Side-chain changes in a minibinder against a carrier domain

The starting design is a 90-residue minibinder that lays a helix and a neighboring strand against a largely helical surface of its target, a carrier domain-containing protein from Pseudonocardiaceae.

Target sequence: MPTPAFDSILLRHLRFAPDGQPLEPDASLRELGLDSMRSVELLFDLEDHYQVTLDEEALNAATFATPRSLYDAVLRAGGSESGALAS

Starting binder sequence: PRVIIHGGYPVTVKEEENRYTLYAKEKRLYAIMERDPNDPNYVILKLIKYDKNDPGSYDEQQLRIKVDSEESLERAKQYLDLMFFLDLAQ

Here is the predicted structure of the unmutated complex.
């Protein structure tokens, strides 16, 4: 389940960020305005914040489809909220 | 150059000494990685989409990445692949 800390990073890269509402974990990131270039920039921020590197197998369209799928990829790479840098 | 099939589209992958390119002509989509000519420690990732109805019209986006090792250069290719295949899925 994506956390508020994760969502705050993700929201910086969404053109159509919801105002005052939580991100739905299964919402389409593409429909929320995440394009391919923003996806790589988001990847930089997530890898830096969580101190992980997503491997090649995780770098695909399914991973970047929703907040849940992207957060799960961060966890699979060994990320945790306790080890993350402050947002 | 290699040709792979992704989502039913032929994708050409072309690896050269100073350039790495992916393109799908059917989607008018090109992704290029080149060394920055002014600083060999950086690469420029370019994503180019041509307009279907206006030949010669295109959008281009760029991202500049520091590469200081063989590992970071390979990582930059993975970023280019990601950008390309995310747009190809559109």
């Amino acid at each position: 389940m994506p956390t508020p800390a994760f969502d705050s990073i993700l929201l910086r890269h969404l053109r159509f960020a919801p105002d005052g509402q939580p991100l739905e974990p299964d919402a389409s990131l593409r429909e929320l305005g995440l394009d391919s270039m923003r996806s790589v920039e988001l990847l930089f921020d997530l890898e830096d914040h969580y101190q992980v590197t997503l491997d090649e197998e995780a770098l695909n369209a399914a991973t970047f489809a929703t907040p849940r799928s992207l957060y799960d990829a961060v966890l699979r790479a060994g990320g945790s909220e306790s080890g993350a840098l402050a947002s | 150059p290699r040709v792979i099939i992704h989502g039913g589209y032929p994708v050409t992958v072309k690896e050269e000494e100073n350039r790495y390119t992916l393109y799908a002509k059917e989607k008018r989509l090109y992704a290029i990685m080149e060394r920055d000519p002014n600083d060999p420690n950086y690469v420029i990732l370019k994503l180019i989409k041509y307009d279907k109805n206006d030949p010669g019209s295109y959008d281009e986006q760029q991202l500049r990445i520091k590469v200081d090792s063989e590992e970071s250069l390979e990582r930059a290719k993975q970023y280019l692949d990601l950008m390309f295949f995310l747009d190809l899925a559109q």

Along the binder helix, Y79 rests on target V40, L43 and F44, L82 on target L59, N60 and F64, M83 on target S36, M37 and V40, and L86 on target S36 and A61. From the strand, binder Q61, L63 and I65 together cover target M37, V40 and F44. Around this core, binder R75 forms a salt bridge with target E47 and a hydrogen bond to the backbone of target L54, while binder Q78 and D81 lie by target E56. At the other end, binder D87 hydrogen-bonds to target S36 and binder Q90 touches target R30.

All structures and effects here are computed, coming from comparisons of predicted interfaces with no measurement behind them. Every swap is in the binder, and each candidate is built on and compared with the baseline, the best design up to that point.

1. L82R is predicted to impair binding severely. The leucine sits in the middle of the interface against target L59, N60 and F64, and with arginine there the model cannot place the binder reliably. The likely problem is a charged group pushed into a mostly nonpolar patch, where it would give up water without finding a partner. The starting design remains the baseline.

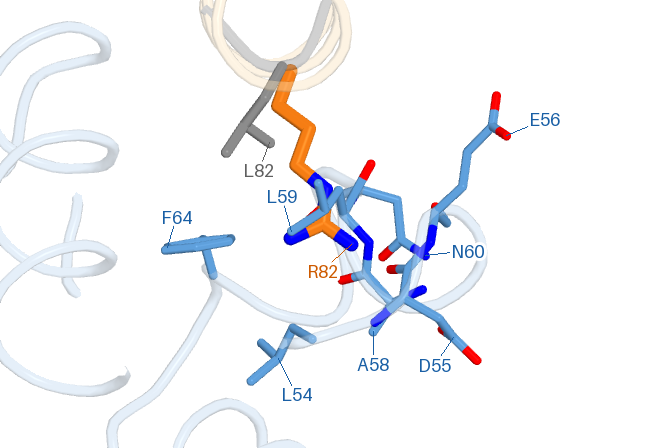
L82R overlaid on the earlier pose near target L59, N60 and F64, with the old side chain in gray, the new one in orange and target residues in blue. Only one of the repeated predictions is pictured each time, with dashes for its possible hydrogen bonds; only those that persist from model to model count as bonds in the text.

2. Q78H with Y79R has a strongly negative predicted effect. In the baseline, Q78 leans on target E56 and Y79 covers target V40, L43 and F44. The candidate has no dependable binding mode, so its new contacts are unknown. Arginine facing those hydrophobic side chains is the natural suspect, though the histidine may contribute. Neither swap is kept.

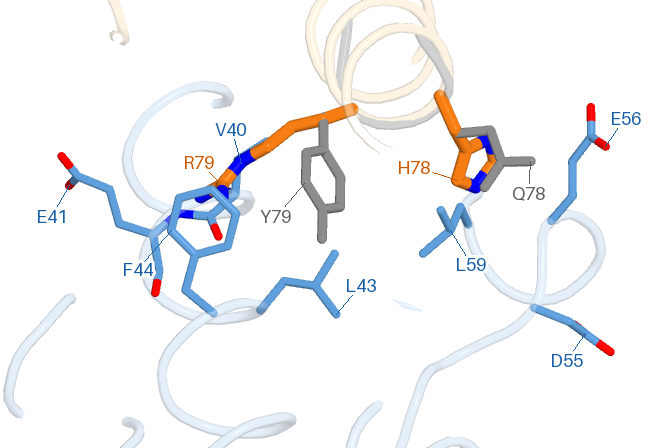
Q78H and Y79R overlaid on the earlier pose, with target V40, L43, F44 and E56.

3. Combining L82M and L86S is predicted to weaken binding greatly. Methionine still reaches target L59 and F64, and trades N60 for V40. Serine only grazes target S36 and A61, which the leucine at 86 covered well. Lost packing toward the end of the helix is a plausible cause, but a flexible methionine could carry a cost too. Both leucines stay.

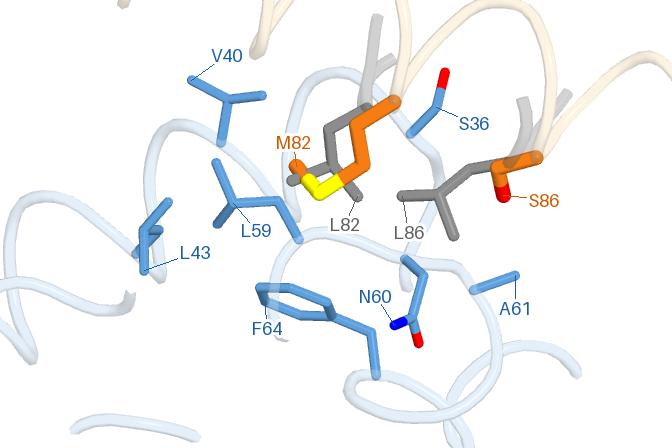
L82M and L86S beside target S36, V40, L59, A61 and F64.

4. The pair L47F and Y79R is heavily disfavored by the calculation. Binder L47, on a second strand, only brushes target S36, whereas Y79 belongs to the hydrophobic core. Again no trustworthy complex emerges. Arginine at 79 is common to this candidate and the second, which adds to the suspicion that charge is unwelcome over target V40 and F44, without testing it alone. The baseline is unchanged.

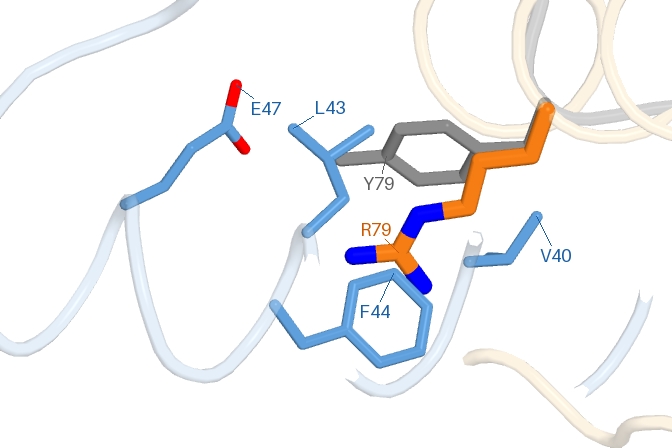
Y79R overlaid on the earlier pose, facing target V40, L43, F44 and E47.

5. L47T is predicted to improve binding. Threonine makes the same glancing contact with target S36 as leucine, so the position's own contacts do not explain the gain. The differences are nearby: binder Q61 picks up hydrogen bonds to target D35 and S36, while binder L63 lets go of target M37. Perhaps the smaller side chain lets the sheet settle a little differently. This candidate becomes the baseline.

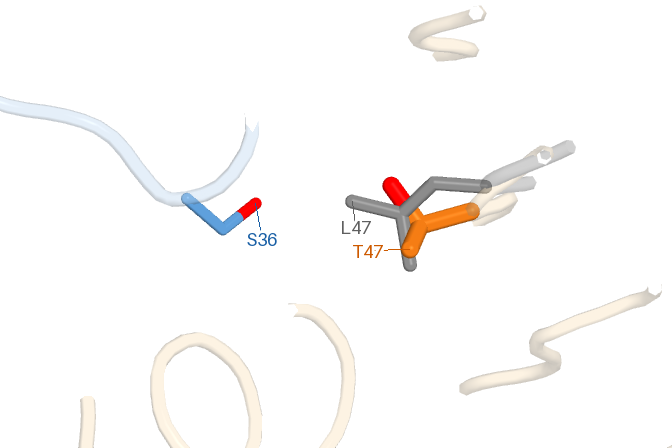
L47T next to target S36.

6. For D87Q, the predicted effect is sharply negative. Glutamine keeps the hydrogen bond to target S36 and even adds some packing there, but binder Q61 loses its bond to target D35 and binder M83 comes off target M37. The longer side chain may disturb the local fit, and a neutral amide is generally a weaker hydrogen-bond acceptor than a carboxylate. Aspartate is retained.

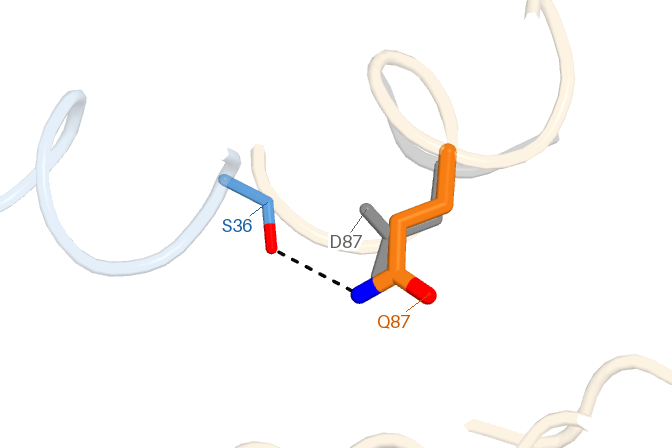
D87Q alongside target S36.

7. T47S together with L82Y is predicted to be very harmful. The first swap trims a residue that hardly meets target S36, and the second puts a phenol where leucine contacts target L59, N60 and F64. The resulting arrangement is too uncertain to read. Burying the tyrosine hydroxyl could be costly, and serine is less suited to a strand than threonine, but the two effects cannot be separated. Both swaps are dropped.

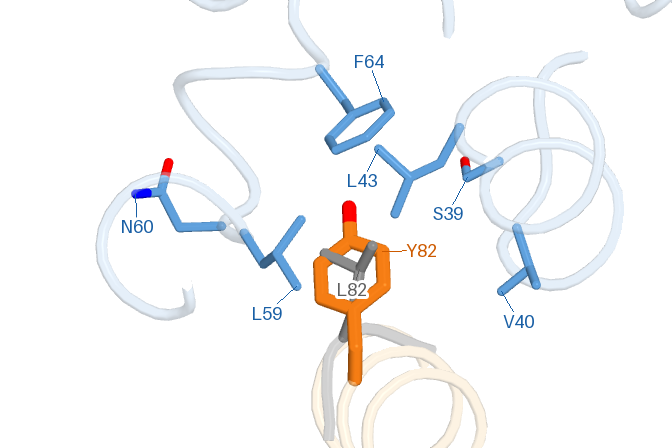
L82Y among target V40, L59, N60 and F64.

8. L82F alone is predicted to be harmless, with no clear benefit. The ring keeps the leucine's contacts with target L59, N60 and F64 and extends to S39 and V40. There is evidently room for an aromatic group, which suggests that bulk alone was not the trouble with tyrosine. The wider contact brings no apparent advantage in this background, so the baseline keeps L82.

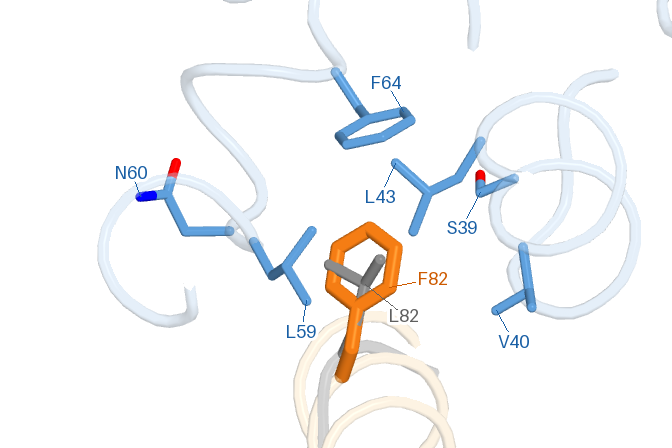
L82F with target S39, V40, L59, N60 and F64.

9. Q61Y plus D87L is predicted to weaken binding drastically. Binder Q61 hydrogen-bonds to target D35 and S36 and lies against M37, and binder D87 also bonds to target S36. With both replaced, the model finds no convincing way to seat the binder. Leucine has no side-chain group for such a bond and tyrosine is unlikely to reproduce glutamine's geometry, so this polar edge probably loses its partners. The pair is discarded.

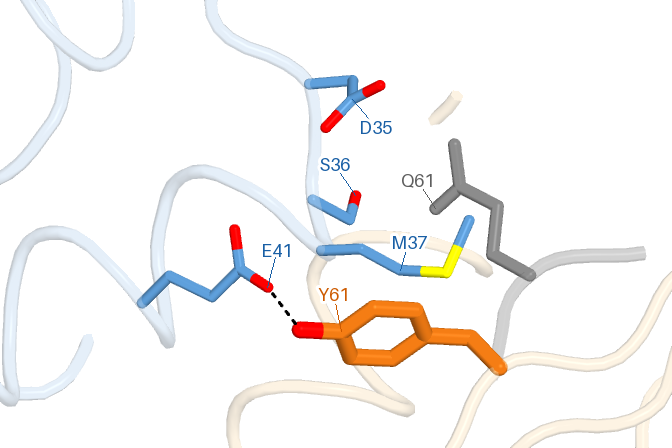
Q61Y near target D35, S36 and M37.

10. The calculation strongly disfavors L63A with Q90H. Binder L63 reaches from the strand to target V40 and F44, while Q90, at the end of the chain, touches target R30. The candidate yields no reliable complex. Cutting leucine back to a methyl group would leave a gap over the hydrophobic patch, which seems the likelier cause, although the histidine is not cleared. The baseline stands.

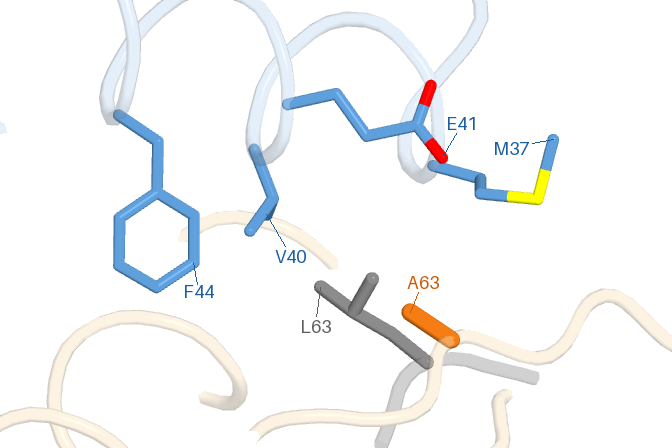
L63A opposite target M37, V40 and F44.

11. Q78K and M83Q together are predicted to impair binding badly. Lysine might seem a good neighbor for target E56, which Q78 touches, but the accompanying glutamine puts a polar amide where methionine covers target S36, M37 and V40. The binder's placement becomes uncertain. Lost hydrophobic packing at 83 is a reasonable guess, and the value of the lysine remains unknown. Neither is carried forward.

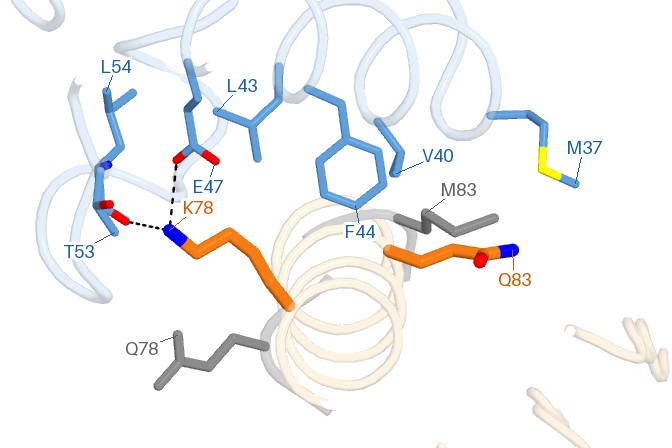
Q78K and M83Q, with target M37, V40, L43 and F44.

12. Y79L with D81R is predicted to strengthen binding. Binder D81 held a negative charge close to target E56, and arginine turns that repulsion into a salt bridge. Leucine at 79 stays on target V40 and F44 but gives up L43, and binder L63 and I65 both lose contact with target F44. Since the packing thins, the charge reversal is the more persuasive explanation, though neither swap is tested alone. Both enter the baseline.

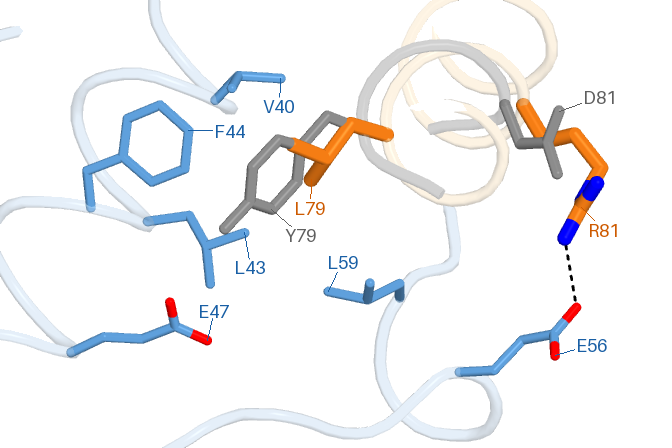
Y79L and D81R with target V40, L43, F44 and E56.

13. For T47L and L82F together, the predicted effect is positive. The restored leucine at 47 now lies against target M37, binder L63 regains that same residue, and binder Q61 gives up its hydrogen bond to target D35. Phenylalanine again spans target S39, V40, L59, N60 and F64. Earlier, L82F made little difference and threonine was preferred at 47, so the worth of these swaps seems to depend on each other or on the new residues at 79 and 81. This is the new baseline.

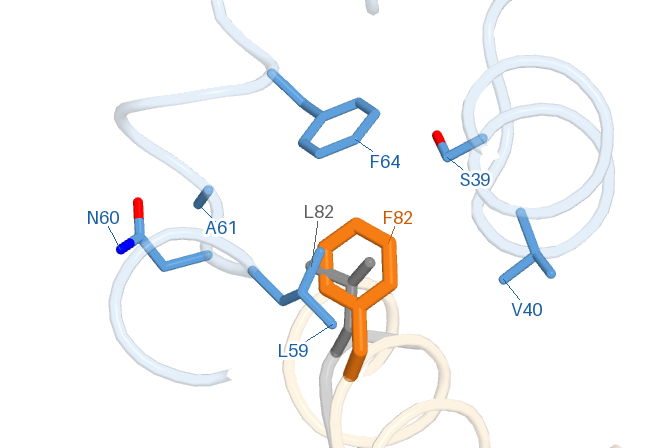
L82F against target S39, V40, L59, N60 and F64.

14. M83Y combined with L86K is predicted to be highly harmful. Tyrosine keeps target S36 and V40 but exchanges M37 for S39. Lysine abandons the leucine's packing on target S36 and A61 and brings a positive charge near target R30. The binder appears to shift: its L45 meets target M37 and its Q61 makes new contacts with target D35 and the S36 backbone, while its Q78 and R81 lose target E56 and its F82 loses target S39. Repulsion and the broken salt bridge could both contribute. The candidate is set aside.

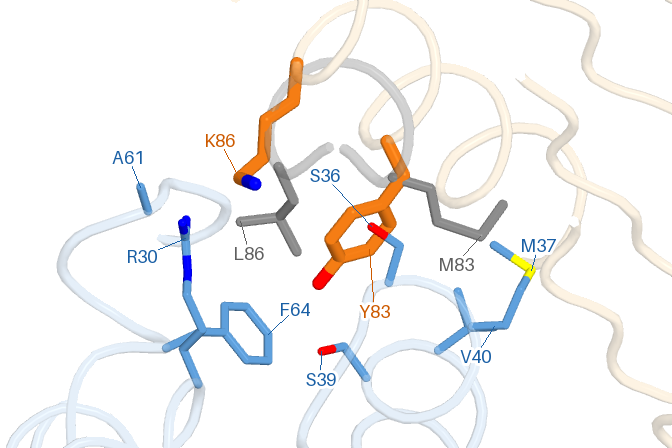
M83Y and L86K among target R30, S36, M37, V40 and A61.

15. L45I with F82K has a large negative predicted effect. Binder L45 has no consistent contact with the target, whereas F82 is deep in the interface, and the pair leaves no credible bound structure. Lysine against target V40, L59 and F64 is the probable cause, echoing arginine at this position, although an effect of isoleucine on the sheet cannot be excluded. The baseline holds.

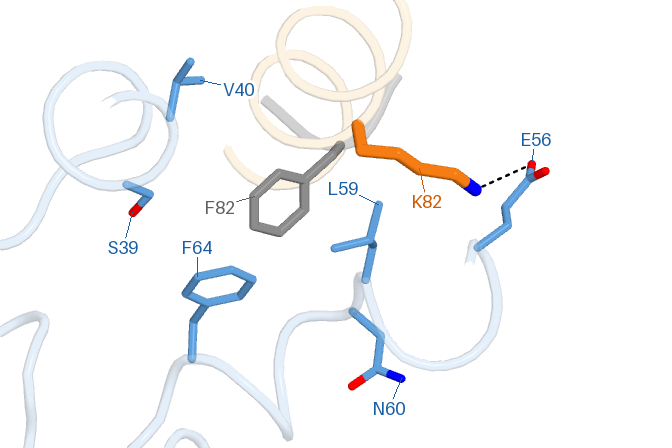
F82K facing target V40, L59, N60 and F64.

16. R81H with M83L is predicted to weaken binding, though less drastically. Histidine, shorter and mostly neutral, loses the salt bridge to target E56 and finds no lasting replacement. Leucine preserves methionine's contacts with target S36, M37 and V40, but binder L79 slips off target V40. The missing salt bridge is the simplest reading, with altered packing a possible contributor. R81 and M83 stay.

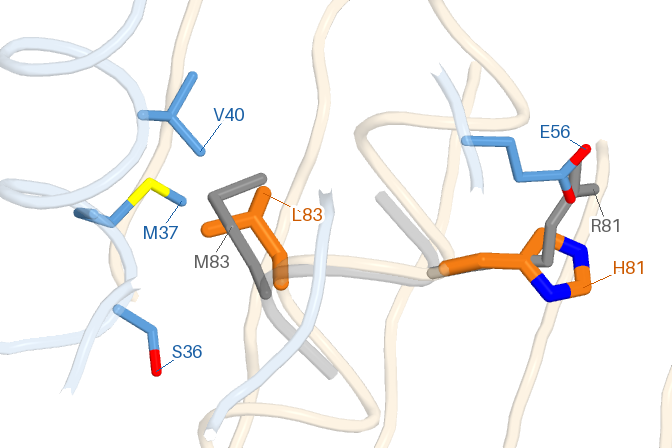
R81H and M83L with target S36, M37, V40 and E56.

The best design overall is candidate 13, which has a confidently modelled interface and is predicted to bind far better than the start. Because position 47 has returned to leucine, its net swaps are Y79L, D81R and L82F.

Final binder sequence: PRVIIHGGYPVTVKEEENRYTLYAKEKRLYAIMERDPNDPNYVILKLIKYDKNDPGSYDEQQLRIKVDSEESLERAKQLLRFMFFLDLAQ

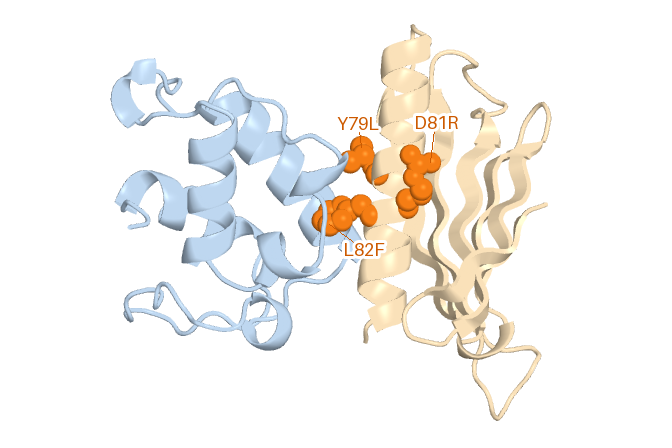
The final complex, with the target in pale blue, the binder in pale orange and side chains that differ from the start as orange spheres.

For this target, the predictions favor a continuous hydrophobic face over its M37, V40, F44, L59 and F64. The binder helix supplies leucine at 79, phenylalanine or leucine at 82, methionine at 83 and leucine at 86, and the sheet adds L63 and I65, with position 47 depending on its surroundings. At the rim, they favor arginine at binder 81 for target E56 and aspartate at binder 87 for target S36. The best design also retains Q61 against target M37 and R75 paired with target E47, though the latter is never varied.

The calculation disfavors charge at binder 82 and, on the evidence of paired swaps, charged or polar replacements at 79, 83 and 86, or a small residue at 63. It also argues against placing an acid beside target E56 or a base beside target R30. Extra contact alone is no guarantee: the favored designs keep the center nonpolar and match charges at its edge.